Scientist: The binder covers a strand edge, a hydrophobic helical patch and nearby charged residues on a GvpL/GvpF family gas vesicle protein from Methylocystis.

The target is: MRTPDPPETNKAILSIGSSESAISLFAFVDANQICAGQLMDSEESALTLHRAGVVGAIIDSVPIADFCGVDSQRNLQDVSWLARRVRRHAEILARAMQFSPVFPVPFGTLYTSLESLSAFMESHEATIARFLLDASDKEEWELRAAARLDDPIVLDRLARKAWPEWAKLSNGLRYMRLCRDKHMLRDLGRAEAAVVARNLVQELEPLSAGSCDRNLEGTDLIARHAFLVPKGNAAALSQRVAELNGRLGAESVEFTLSGPWPPYSFRPQLNRPLCSSN

The starting 69-residue minibinder is: MLSKSETLKVFKKRLREESPELSQFEVDEIIERGDRPGLYMEPPDEPPHIAIYAGDEPVKVPIYLSGNL

Modelled complex:
């Protein structure tokens, strides 16, 4: 037996029909700094800018049936279909960042009507506008720290530190010790890596206007740390990471830097119980 | 229901199967771009979904990457 229908708003959405459109929301921008024409030199010509005061919403029209209804599961299980749309979303935001601060919106944020989107924008205009002001001429960068605990050179160094007899063991006895106790070396190596990562984060913080830890769930990383960086400081941040990484390349930790991104990690939480902005 | 880590593994596997010309770096870039725009929602640990707003509360449509669940 199928589960009961979702709440009554689901029935209204489902009754829209396969030929009807929804509004796909990509981002909020400063409506005084960008116009739809600046976004339309790509293959996509349907993007518009919907204005509520000083805030603009970058939007597109999409068939609701692609995302909701009897055959939408085919699309939502199709990796290539999803990847193309995720890439387009990211490309639109990257282009918008050339002209305006960007409040990035999660992929797959749809509205059934322009009226409901407008009501949301009016309710949150001051908060969004404040964020856009604070994000002006800044971009997000993410530092990732990974432990290199499968490298035999790293394991040998850790073993020499942790086990006084290690240097005297035969290769066979070393193998037996690792089979038994490798987890102790991994714990030691991860602890060392965490100290190094924390120190680098502290060294980089002065180059940023803000910073925060990011969720490590589902990763093997030691650290994920986001920085909101004035564009003039991006080269210095990149140089410092590269310098430290070169000095620590044979150690138990490796750093990577990813960016520039729209400031996903620095968005204010828009008020609830009105709604989740996810 | 898959965790975010399990969902990412399924997505990477299918992307490599469907587009074998992509290098591991390119696959990781596509996943990174998906994570940033919110394909894999930020805390609290919600599974990936489409959010459809008619009012204040969204209808959430799950993104399934495996037909065996």
């Amino acid at each position: 037996m199928r589960t009961p229908d979702p709440p009554e708003t689901n029935k209204a959405i489902l009754s829209i029909g396969s030929s009807e459109s929804a509004i796909s929301l990509f981002a909020f921008v400063d409506a005084n700094q960008i116009c739809a024409g600046q976004l339309m030199d790509s293959e996509e010509s349907a993007l518009t800018l919907h204005r509520a005061g000083v805030v603009g919403a970058i939007i597109d029209s999409v068939p609701i049936a692609d995302f909701c209804g009897v055959d939408s599961q085919r699309n939502l299980q199709d990796v290539s279909w999803l990847a193309r749309r995720v890439r387009r979303h990211a490309e639109i935001l990257a282009r918008a960042m050339q002209f305006s601060p960007v409040f990035p919106v999660p992929f797959g944020t749809l509205y059934t009507s322009l009226e409901s989107l407008s009501a949301f924008m009016e309710s949150h205009e001051a908060t969004i506008a404040r964020f856009l002001l604070d994000a002006s001429d800044k971009e997000e960068w993410e530092l990732r720290a990974a432990a290199r605990l499968d490298d035999p050179i790293v394991l040998d160094r850790l073993a020499r530190k942790a086990w006084p007899e290690w240097a005297k063991l035969s290769n066979g006895l070393r193998y037996m010790r690792l089979c038994r106790d490798k987890h102790m070396l991994r714990d030691l190596g991860r602890a060392e890596a965490a100290v190094v990562a924390r120190n680098l984060v502290q060294e980089l913080e002065p180059l940023s206007a803000g910073s925060c830890d990011r969720n490590l769930e589902g990763t093997d990383l030691i650290a994920r740390h986001a920085f909101l960086v004035p564009k003039g400081n991006a080269a210095a941040l990149s140089q410092r990471v590269a310098e430290l990484n070169g000095r620590l390349g044979a150690e138990s930790v490796e750093f990577t830097l990813s960016g520039p991104w729209p400031p996903y990690s620095f968005r204010p939480q828009l008020n609830r119980p009105l709604c989740s902005s996810n | 229901m898959l965790s975010k880590s399990e969902t990412l593994k399924v997505f990477k596997k299918r992307l490599r199967e469907e587009s074998p010309e992509l290098s591991q770096f390119e696959v990781d870039e596509i996943i990174e771009r998906g994570d940033r725009p919110g394909l894999y929602m930020e805390p609290p640990d919600e599974p990936p979904h489409i959010a459809i707003y008619a009012g204040d509360e969204p209808v959430k449509v799950p993104i399934y990457l495996s037909g065996n669940l």

Colleague: Every structure and outcome here is a prediction, with no measurements behind it.

Scientist: Binder Ala54, in a loop, rests against target Thr112. What happens to binding with A54F?

Colleague: It is predicted to deteriorate sharply, so the start remains our template, the best design so far. No reliable pose emerges, and I can only suspect that a rigid ring fits poorly here.

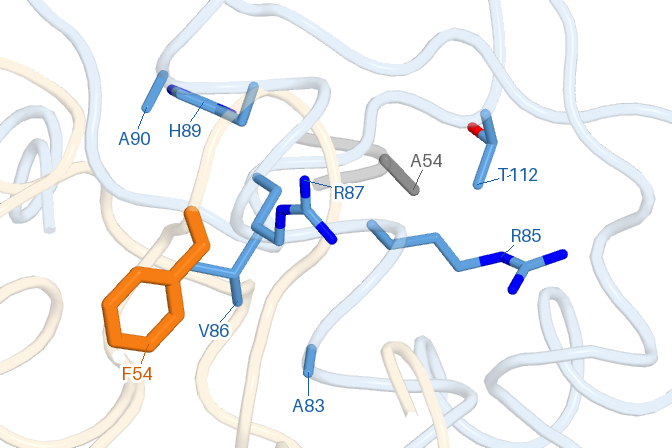
A54F overlaid on the earlier pose, with the old side chain gray, the new one orange and target residues, including Val86, Arg87 and Thr112, blue. In every panel, a dashed line is a polar contact in that particular model; only those that persist from model to model count as bonds in the text.

Scientist: Binder loop residue Met41 has no lasting target contact. Is the M41P variant stronger or weaker?

Colleague: Much stronger in prediction, and it becomes the template. Pro41 meets target Gln269, while binder Gly38 gains a backbone hydrogen bond to target Arg267 and binder Leu39 reaches target Val105 and Tyr111. Proline may stiffen the loop in a useful shape.

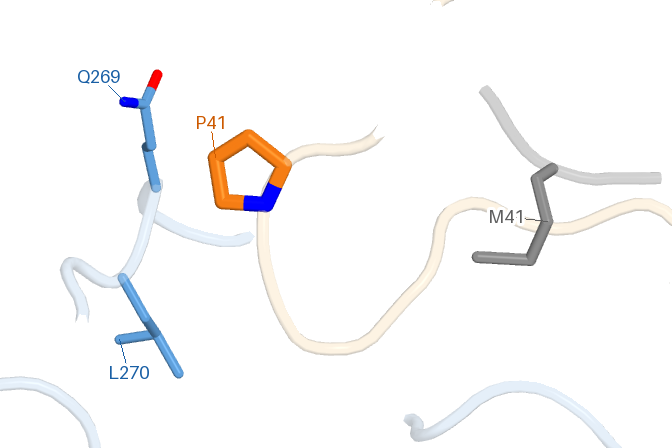
M41P with target Gln269 and Leu270, the old binder overlaid on the new pose.

Scientist: Binder loop residue Tyr64 touches target Gln77 and bonds backbone to backbone with Leu76. Does Y64T raise, lower or preserve binding?

Colleague: Preserves it, as modelled, and Tyr64 stays. Threonine only grazes target Gln73, Leu76 and Gln77, suggesting the old contacts add little.

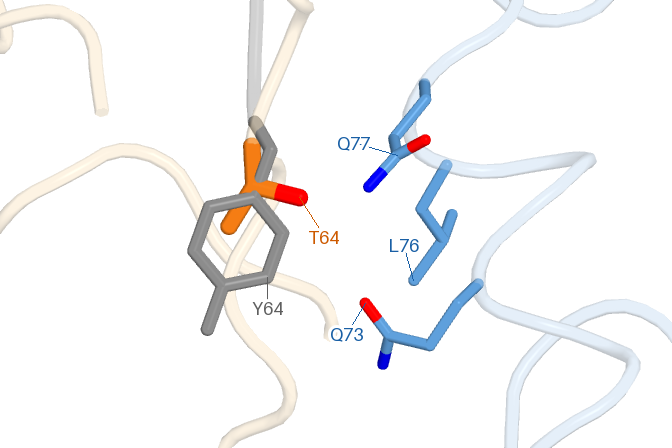
Y64T with target Gln73, Leu76 and Gln77.

Scientist: Phe11, in the binder's first helix, lies against target Val79 and Leu82. What does F11L do?

Colleague: Predicted binding improves, and the swap joins the template. Leucine keeps both partners, while binder Phe25 gains contact with target Glu142, Arg144 and Leu257. Perhaps the smaller hydrophobic side chain lets the helices settle better.

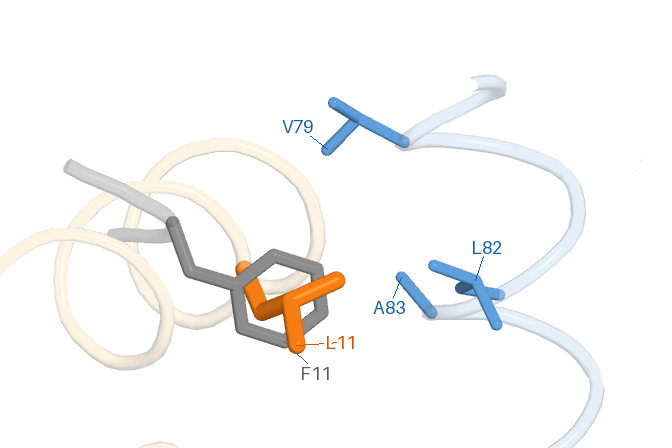
F11L with target Val79, Leu82 and Ala83.

Scientist: Binder loop residue Ser19 hydrogen-bonds to target Arg87. Is S19A stronger or weaker than the template?

Colleague: Weaker, by prediction, so serine stays. Alanine merely brushes target Val79 and Ala83, and the pose shifts: the binder's first helix loses contacts with target Val79 and Leu82 and gains others at Glu217 and Gly218. The hydroxyl probably helps anchor the pose.

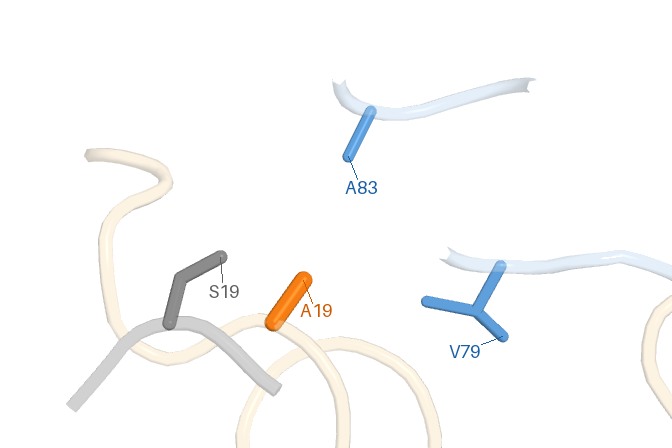
S19A with target Val79 and Ala83, the old binder overlaid on the new pose.

Scientist: Consider R36S, at a binder loop arginine that skims target Pro106 and Tyr264. Does binding rise, fall or hold?

Colleague: It is expected to hold, leaving the template unchanged. Serine sits against target Tyr264, while binder Gly38 loses its bond to target Arg267, possibly an even trade.

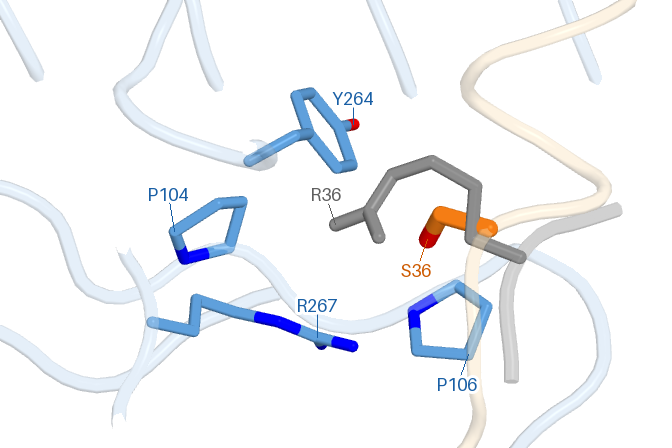
R36S with target Pro106, Tyr264 and Arg267.

Scientist: Asp35, in the binder's second helix, has no consistent target partner. What happens with D35F?

Colleague: Binding is predicted to improve, making this the template. Phenylalanine nestles against target Val86 and Phe107, and binder Arg33 gains contact with target Glu142. The ring likely covers a hydrophobic patch ill suited to a carboxylate.

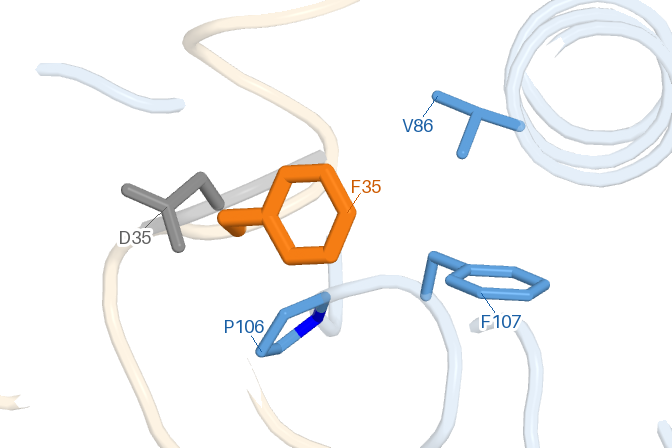
D35F with target Val86, Pro106 and Phe107.

Scientist: Tyr53, in the binder's first strand, touches target Thr109 and Tyr111 and pairs with the backbone of Leu110 and Thr112. Is Y53V stronger or weaker?

Colleague: Neither, its computed binding is about on par, and tyrosine stays. Valine retains the pairing and the Tyr111 contact, so the backbone may matter more than the ring.

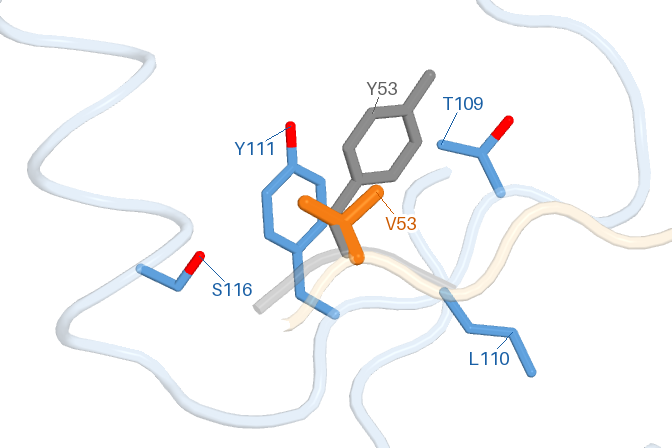
Y53V with target Thr109, Leu110 and Tyr111.

Scientist: On that strand, binder Ile50 contacts target Phe67, Leu76, Phe107, Gly108 and Leu110. Does I50L raise, lower or preserve binding?

Colleague: Preserves it in prediction, so we keep isoleucine. Leucine reaches all those partners except Leu110, and apparently fills the hydrophobic site comparably.

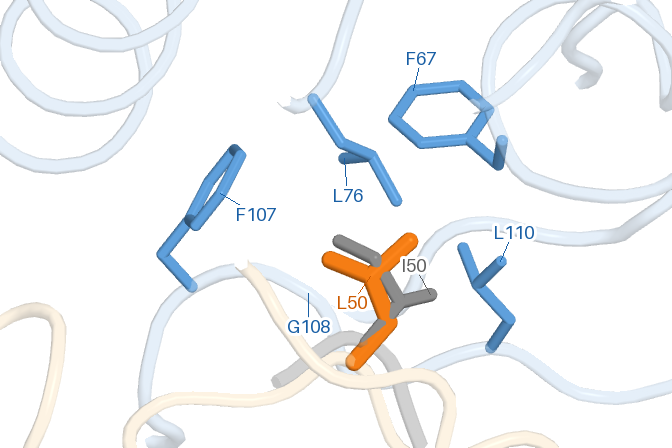
I50L with target Phe67, Leu76, Phe107, Gly108 and Leu110.

Scientist: Binder loop residue Glu21 forms a salt bridge with target Arg87. How does binding respond to E21Y?

Colleague: It is expected to stay level, and the template stands. Tyrosine makes only glancing contact with target Arg87 and Glu91, so the bridge seems dispensable.

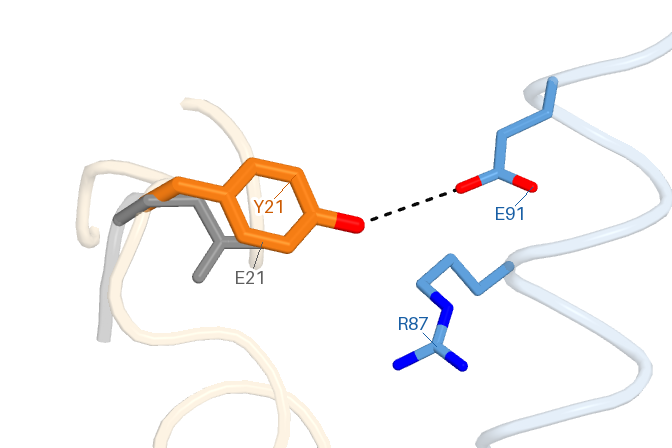
E21Y with target Arg87 and Glu91.

Scientist: Phe25, in the binder's second helix, covers target Glu142, Arg144, Thr256, Leu257 and Ser258. Is F25I stronger or weaker?

Colleague: About equal, as modelled, and phenylalanine remains. Isoleucine still meets target Arg144, Thr256 and Ser258, which may be coverage enough.

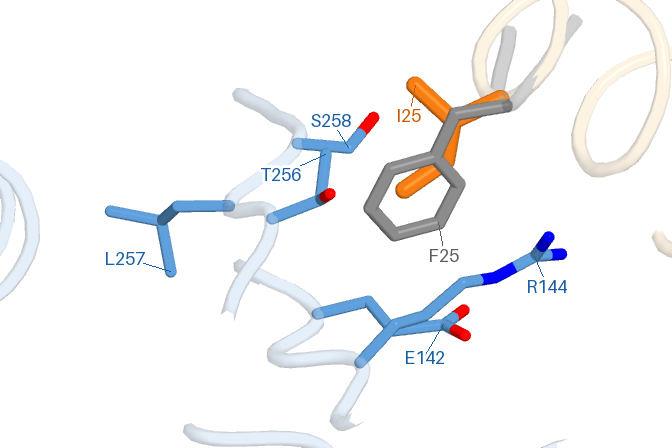
F25I with target Glu142, Arg144, Thr256, Leu257 and Ser258.

Scientist: Consider V61W in the binder's second strand, where valine touches target Leu76. Does binding rise, fall or hold?

Colleague: Predicted binding holds, and valine stays. Tryptophan reaches target Asn10, Cys68 and Gly69 and hydrogen-bonds to Ser72. Binder Ile50 loses target Phe107, perhaps offsetting those gains.

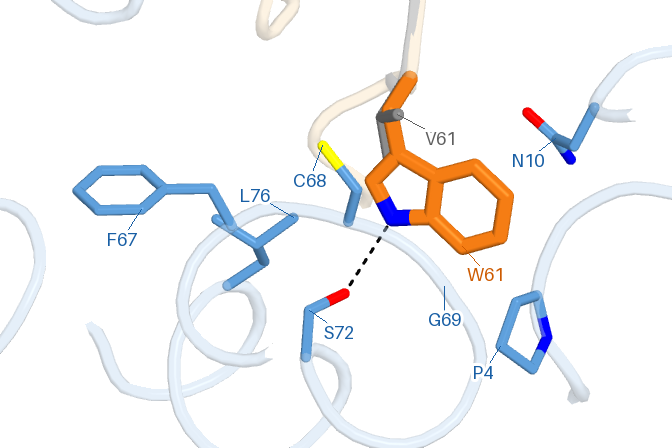
V61W with target Asn10, Cys68, Gly69, Ser72 and Leu76.

Scientist: Binder Ala54 now just grazes target Thr112 and Ser116. What happens with A54K?

Colleague: Computed binding stays level, so alanine remains. Lysine's backbone hydrogen-bonds to target Ser116. A flexible chain may find room where phenylalanine could not, although the template has changed since that variant.

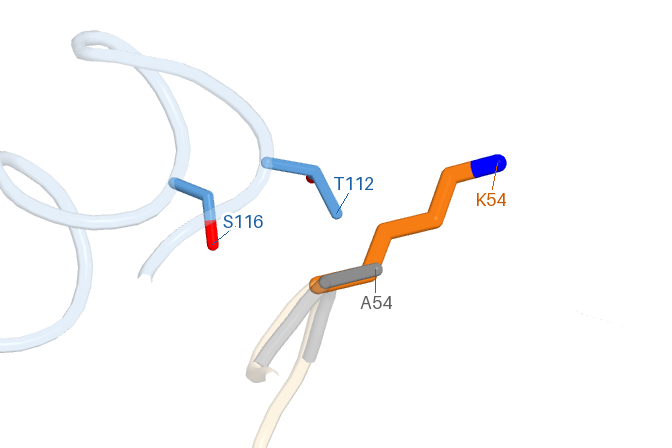
A54K with target Thr112 and Ser116.

Scientist: Back at binder Glu21 and its bridge to target Arg87, is E21N stronger or weaker?

Colleague: Neither, by prediction, and glutamate stays. Asparagine finds no regular partner, again suggesting the bridge contributes little.

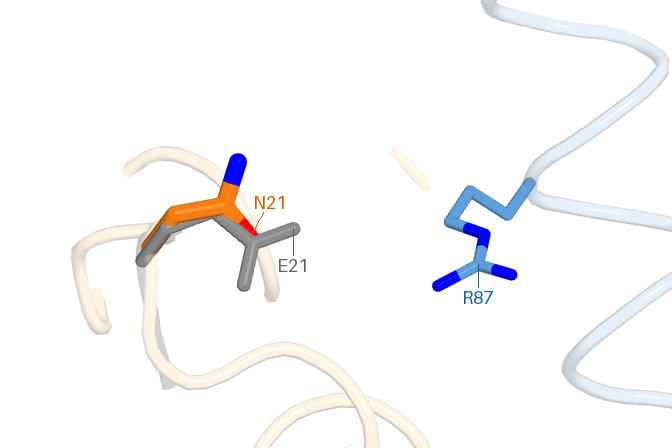
E21N with target Arg87.

Scientist: Which design comes out best?

Colleague: F11L/D35F/M41P, predicted to bind far better than the start, with a confidently modelled interface.

Its sequence is: MLSKSETLKVLKKRLREESPELSQFEVDEIIERGFRPGLYPEPPDEPPHIAIYAGDEPVKVPIYLSGNL

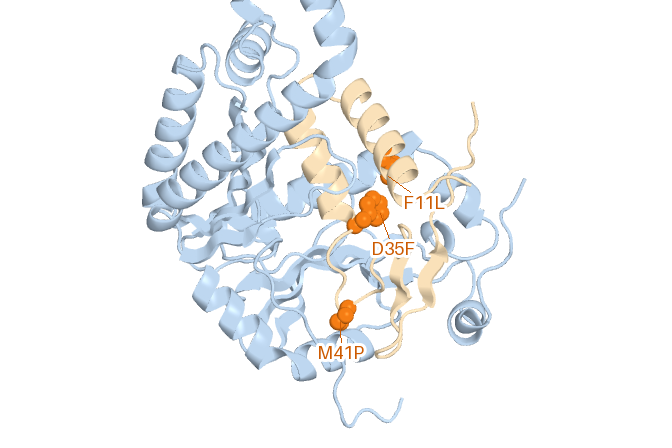
The final complex, with the target pale blue, the binder pale orange and the side chains of F11L/D35F/M41P as orange spheres.

Scientist: So what does this target want from a binder?

Colleague: The predictions favor leucine at binder position 11 against target Val79 and Leu82, phenylalanine at 35 over target Val86 and Phe107, and proline at 41 beside target Gln269. They also favor keeping binder Ser19 for its hydrogen bond to target Arg87.

The binder's first strand pairs with target Gly108, Leu110 and Thr112, and accepts isoleucine or leucine at 50 and tyrosine or valine at 53. Binder positions 21, 25, 36, 61 and 64 tolerate the swaps tried, without clear predicted gain. The things to avoid are losing the hydroxyl at 19 and, at least in the starting design, placing phenylalanine at 54.